# Tuning a nanobody against an OmpR/PhoB-type domain-containing protein

A loop tyrosine, offering both an aromatic ring and a hydrogen-bonding hydroxyl, marks the site studied here. The target is an OmpR/PhoB-type domain-containing protein, possibly just one domain of it, and the binder is a 112-residue nanobody.

Target sequence: MLSNFPFVSGANVTVYPESHELLIAGKSVHCTPALFRLLTVLLKNYCATVSYNSLLDVGDRPLLAREQNLLKVQISYLRRLLKNSRAQLEIKNVYDTGYQARPRR

Starting binder: EVQLVESGGGLVQAGGSLRLSCVASGITVSGRQFAWYRQPPGNERDWVATISPNKIEYADSVKGRFTVSRDNAKNTLYLQMNSLEPEDTATYYCWDPEHRIWGQGTLVTVSS

Here is the predicted structure of the unmutated complex.
């Protein structure tokens, strides 16, 4: 069961869902609960697209404008955290579908 | 107690090859995820490669030159490094993300 894994990794980024810890290059990095949840979902689906609805944990329905804006803002903050921590991971927008975590080129 | 011990580091000329070993004890390497990192002198640790049950992933800087493998009978991970460059000079570590254990490291120096 994927939710019971002790850790999830991609590149030099590792999350520990049980303890809510984020490591980048083996070093602890502070992460808000919202960004931690987002990153965890992306890493559990590493190199695969996660739909916008799944990332927001909402049902299969059209997103509200405020939900779209919230996700865009959250992804922007997540990208900044990854860059500032020298993560070798990028978050790519897959147009009209969702986001994907993958190795930085 | 889980332990990882790297070996095989040394001095090698540019263009040369070297194979590093990481011997595990207290756990089996079979069916588990491990990673190789390196720390260049005066710099932070950089990710090199990850070996997991379903795939092997490499950092762009080493892709095509380095190969990770495991030998379950010897409970050992390997990092085969070919076409070495001076920029590959670093202390190389193996990493167990499940137990959060680093090895002691093995120094690789690539001379021009």
């Amino acid at each position: 069961m994927l939710s019971n894994f002790p850790f999830v990794s991609g590149a030099n980024v590792t999350v520990y869902p049980e303890s809510h810890e984020l490591l980048i290059a083996g070093k602890s990095v502070h992460c808000t609960p919202a960004l931690f949840r987002l990153l965890t979902v992306l890493l559990k689906n590493y190199c695969a697209t996660v739909s916008y609805n799944s990332l927001l944990d909402v049902g299969d329905r059209p997103l509200l404008a405020r939900e779209q804006n919230l996700l865009k803002v959250q992804i922007s903050y997540l990208r900044r955290l990854l860059k500032n921590s020298r993560a070798q991971l990028e978050i790519k927008n897959v147009y009209d579908t969702g986001y994907q975590a993958r190795p930085r080129r | 107690e889980v332990q990882l011990v790297e070996s095989g580091g040394g001095l090698v000329q540019a263009g040369g090859s070297l194979r590093l070993s990481c011997v595990a004890s207290g756990i089996t390497v079979s069916g588990r995820q491990f990673a190789w990192y390196r720390q260049p002198p005066g710099n932070e640790r950089d990710w090199v490669a990850t070996i997991s049950p379903n795939k092997i992933e490499y950092a762009d800087s080493v892709k095509g030159r380095f190969t990770v493998s495991r030998d379950n009978a010897k409970n050992t991970l390997y990092l085969q490094m070919n076409s070495l460059e001076p920029e590959d000079t670093a202390t190389y570590y193996c990493w167990d993300p499940e137990h959060r254990i680093w090895g002691q490291g093995t120094l690789v120096t690539v001379s021009s």

All structures and binding outcomes here come from computed models of the complex, not from measurements. Residues are numbered sequentially along each chain, without an antibody numbering scheme. Each mutant is made from, and compared with, the best design so far, called the current lead.

## 1. K55M

Binder K55, in CDR2, only grazes target Y46. Is K55M bad news for binding?

Prediction: No, good news: modelled binding rises sharply, and this mutant becomes the current lead. M55 has no consistent target partner, so the contacts do not explain the gain.

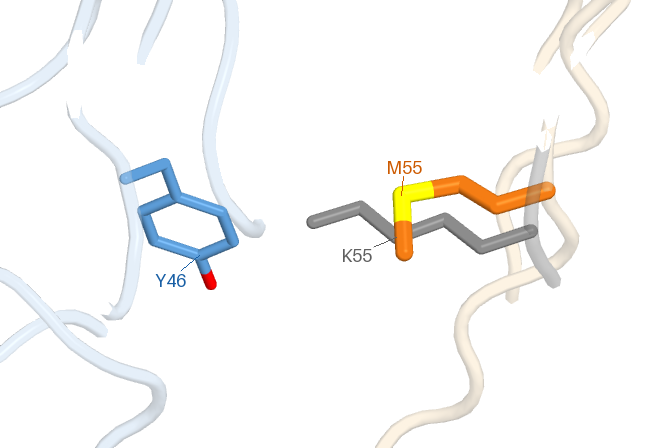
K55M beside target Y46, with the old side chain gray, the new one orange and the target residue blue. Only one of the repeated predictions is pictured each time, with dashes for its possible hydrogen bonds; the discussion ignores those that don't recur across predictions.

## 2. Q33I

Binder Q33, in CDR1, rests against target F7 and hydrogen-bonds to target S9. Does Q33I favour binding or disfavour it?

Prediction: It disfavours binding in the model and is dropped. I33 touches target F5 and F7, but its side chain cannot hydrogen-bond. The added nonpolar contact apparently fails to make up for the polar one.

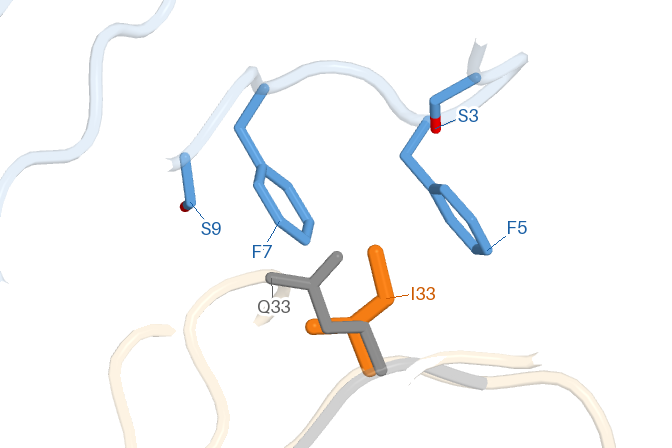
Q33I with target S3, F5, F7 and S9.

## 3. R100H

Binder R100, in CDR3, lies against target Y16 and forms a salt bridge with target E21. Does R100H reduce affinity?

Prediction: Yes, it greatly reduces predicted affinity, so R100 stays. H100 still meets Y16, but the bridge is gone, probably because histidine is shorter and mostly uncharged.

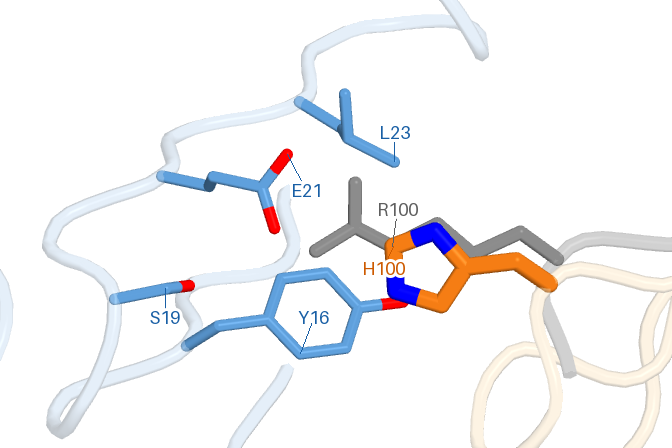
R100H with target Y16, S19, E21 and L23.

## 4. E57R

Binder E57, in CDR2, presses against target Y46 and hydrogen-bonds to it. Is binding lost with E57R?

Prediction: Yes, computed binding declines steeply, and E57 stays. The mutant cannot be placed reliably on the target. A long, positive hydrogen-bond donor is plausibly a poor substitute for an acidic acceptor.

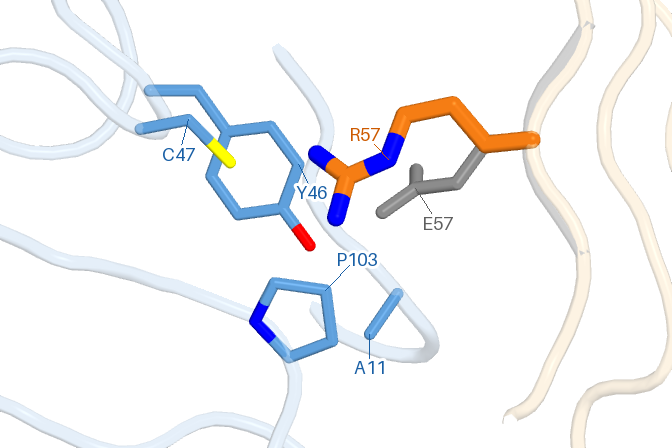
E57R laid onto the earlier design's pose, with target A11, Y46, C47 and P103.

## 5. R32G

Binder R32, in CDR1, makes no lasting contact with the target. What consequence does R32G have for binding?

Prediction: Modelled binding becomes stronger, and R32G joins K55M in the current lead. G32 merely brushes target F5, but binder Q33 and P53 now both settle against that ring. Removing a bulky side chain may let the loops approach it more closely.

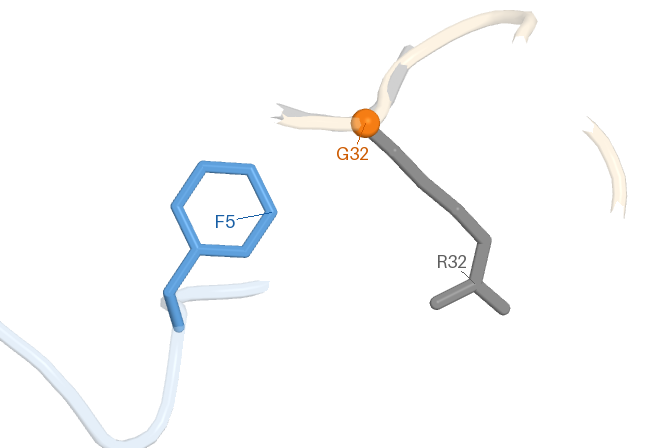
R32G beside target F5.

## 6. G31S

Binder G31, also in CDR1, makes only glancing contact with target F5. Is G31S bad news for binding?

Prediction: Yes, predicted binding suffers, so G31 stays. S31 touches F5 just as lightly, leaving the decline unexplained by contacts. The loop may benefit from glycine's backbone freedom.

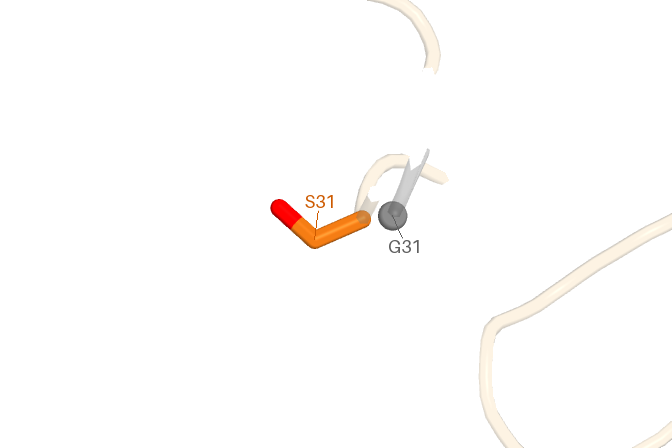
G31S, with no target residue close enough to be drawn.

## 7. R100F

Binder R100 pairs with target E21 while leaning on target Y16. Does R100F favour binding or disfavour it?

Prediction: It disfavours computed binding and is set aside. F100 contacts target F5, Y16 and L23 but forms no salt bridge. Binder V2, Y37 and E44 gain packing against target L2, G26 and K27, respectively. Meanwhile, binder Q33 leaves target F5, binder Y37 leaves target N12, and binder W47 loses its backbone hydrogen bond to target Q88. The new packing seems to repay only part of these losses.

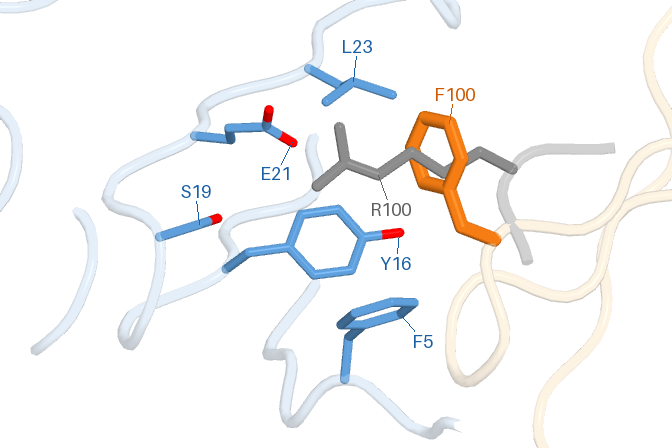
R100F with target F5, Y16, S19, E21 and L23.

## 8. E57V

Binder E57 holds target Y46 through packing and a hydrogen bond. Does E57V reduce affinity?

Prediction: Yes, expected affinity falls a long way, and the current lead stands. No trustworthy bound arrangement emerges. Valine's side chain cannot hydrogen-bond, which may be the cause.

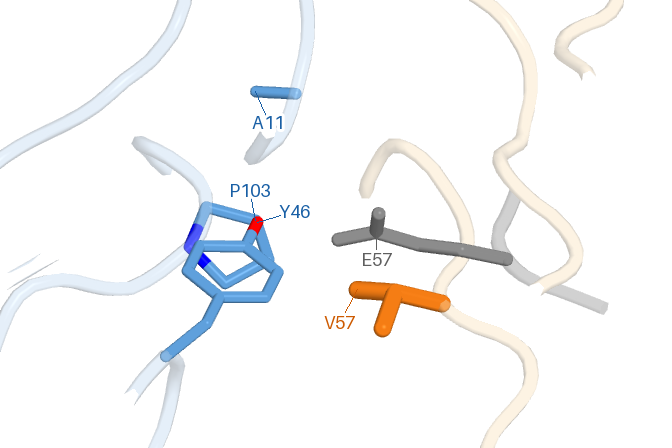
E57V with target A11, Y46 and P103.

## 9. P97A

Binder P97, in CDR3, sits against target F7 and makes a backbone hydrogen bond to target Y16. Is binding lost with P97A?

Prediction: Yes, modelled binding declines sharply, so P97 stays. A97 keeps both contacts, yet binder Q33 and P53 part from target F5, and binder E98 from target P6. Proline's rigid ring probably holds CDR3 in a shape that supports these other contacts.

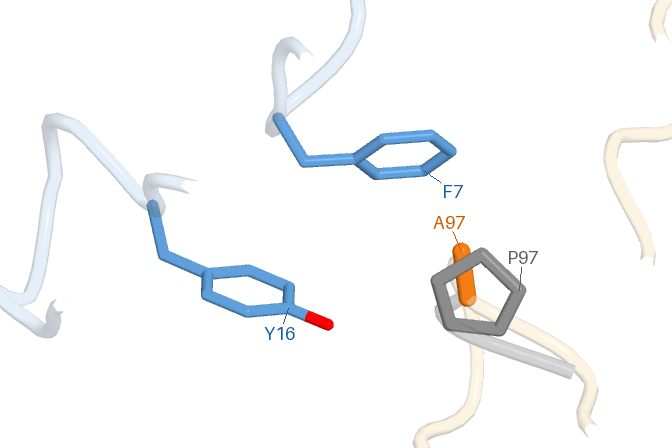
P97A with target F7 and Y16.

## 10. E57R

Binder E57 still hydrogen-bonds to target Y46 in the current lead, which now carries R32G. What consequence does E57R have in this setting?

Prediction: Computed binding again becomes much weaker, and the replacement is dropped. The complex remains too uncertain for contacts to be read, suggesting that the CDR1 change cannot offset this charge reversal.

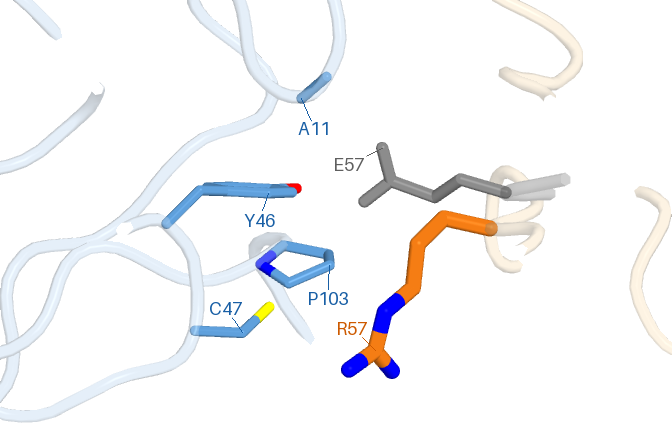
E57R with target A11, Y46, C47 and P103.

## 11. Q33I

Binder Q33 now touches target F5 as well as F7, and hydrogen-bonds to target S9. Is Q33I bad news for binding here?

Prediction: Yes, predicted binding suffers badly, so Q33 stays. I33 retains both rings and loses the hydrogen bond. Since glutamine already reaches F5, isoleucine may have nothing left to offer in exchange.

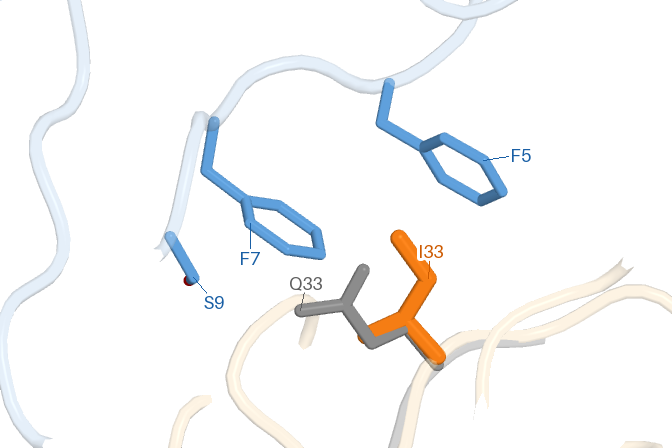
Q33I with target F5, F7 and S9.

## 12. R100L

Binder R100 spans two target strand residues, Y16 and E21. Does R100L favour binding or disfavour it?

Prediction: It strongly disfavours modelled binding and is not kept. The mutant has no dependable placement on the target. Leucine cannot pair with the charge of E21, a likely reason for the drop.

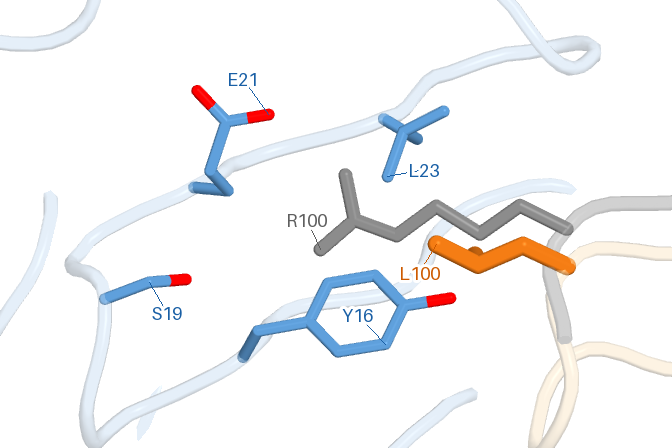
R100L with target Y16, S19, E21 and L23.

## 13. E57Y

Binder E57 lies alongside target Y46, sharing a hydrogen bond with it. Does E57Y reduce affinity?

Prediction: Yes, it reduces predicted affinity severely, and the current lead is unchanged. Y57 contacts target Y46 and C47, but despite its hydroxyl, the hydrogen bond disappears. Extra surface seems no substitute for the acidic group.

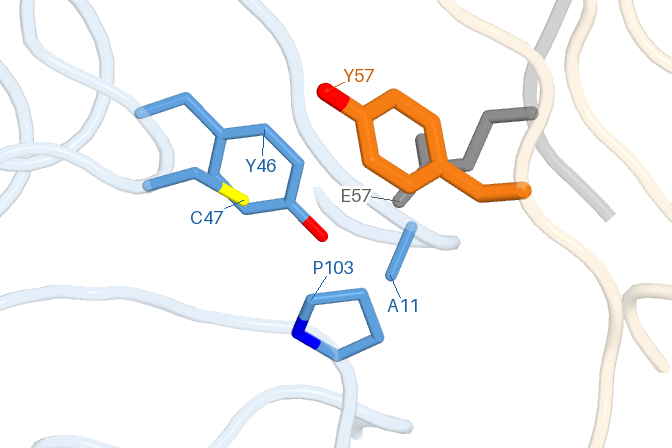
E57Y with target A11, Y46, C47 and P103.

## 14. E57D

Binder E57 offers target Y46 both a packing surface and a hydrogen-bond partner. Is binding lost with E57D?

Prediction: No, modelled binding is gained, and E57D enters the current lead. D57 keeps both interactions with Y46. Binder W47 gains contact with target P103, although binder Q33 loses its hydrogen bond to target S9. The shorter acid may let the binder sit more snugly while preserving the same chemistry.

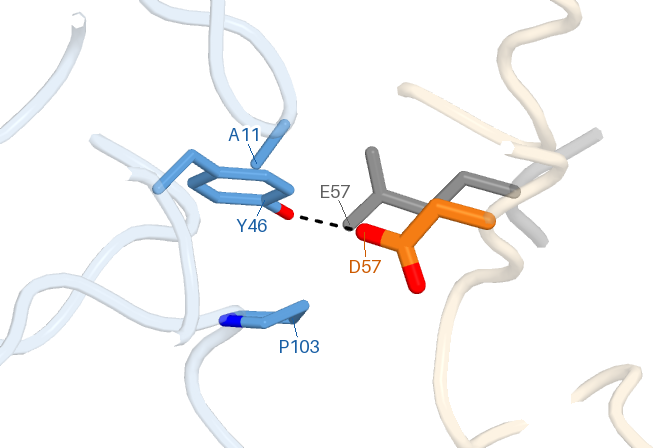
E57D with target A11, Y46 and P103.

## 15. D57L

Binder D57 touches and hydrogen-bonds to target Y46. What consequence does D57L have for binding?

Prediction: Computed binding becomes far weaker, so D57 stays. L57 meets Y46 without a hydrogen bond. Binder W47 loses target P103, and binder M55, which rests on Y46 in the current lead, loses that contact. Leucine is branched much like aspartate, so the missing carboxylate is the likely cause.

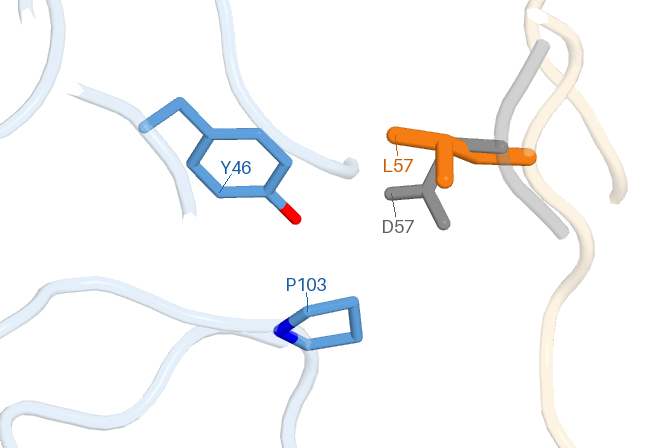
D57L with target Y46 and P103.

## 16. R100K

Binder R100 contacts target Y16 and bridges to target E21. Is R100K bad news for binding?

Prediction: No, it is neutral news: predicted binding is about the same, and the current lead keeps R100. K100 preserves both interactions and adds target L23, while binder W47 loses target P103. Either long, positive side chain appears to serve.

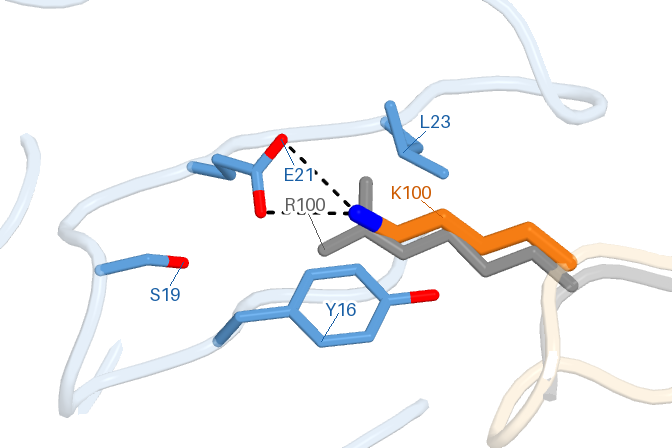
R100K with target Y16, S19, E21 and L23.

## What this target wants from a binder

The best design overall is R32G+K55M+E57D. It is predicted to bind far better than the starting binder, and its interface is modelled with confidence.

Final binder: EVQLVESGGGLVQAGGSLRLSCVASGITVSGGQFAWYRQPPGNERDWVATISPNMIDYADSVKGRFTVSRDNAKNTLYLQMNSLEPEDTATYYCWDPEHRIWGQGTLVTVSS

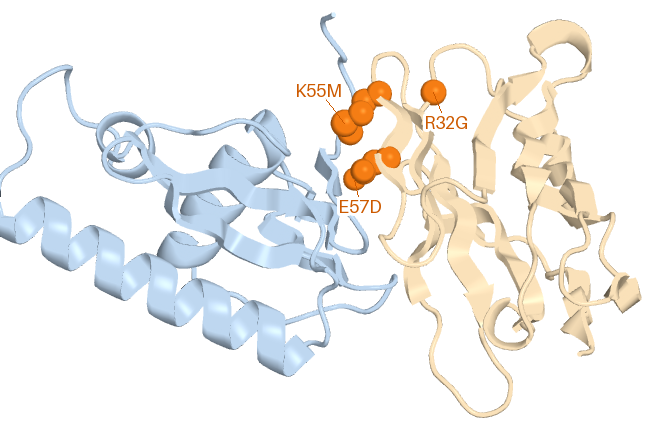
The final complex, with the target pale blue, the binder pale orange and the side chains that differ from the start as orange spheres.

The predictions favour an acid at binder position 57, preferably aspartate, hydrogen-bonded to target Y46. They also favour arginine or lysine at position 100, lying against target Y16 and paired with target E21.

Around target F5 and F7, they favour binder P97, Q33 and glycines at 31 and 32, probably in part for loop shape. Glutamine beats isoleucine at 33, although the best design does without its hydrogen bond to target S9. Methionine is preferred to lysine at 55, beside target Y46.

Binder framework residues Y37, E44, W47 and D60 also carry the modelled interface, along with P53, W95 and E98 in the CDRs, but their preferences are untested.

The predictions argue against reversing the charge at 57, swapping P97 for alanine, or trading the polar side chains at 33, 57 and 100 for hydrophobic or aromatic ones, even when these touch more of the target.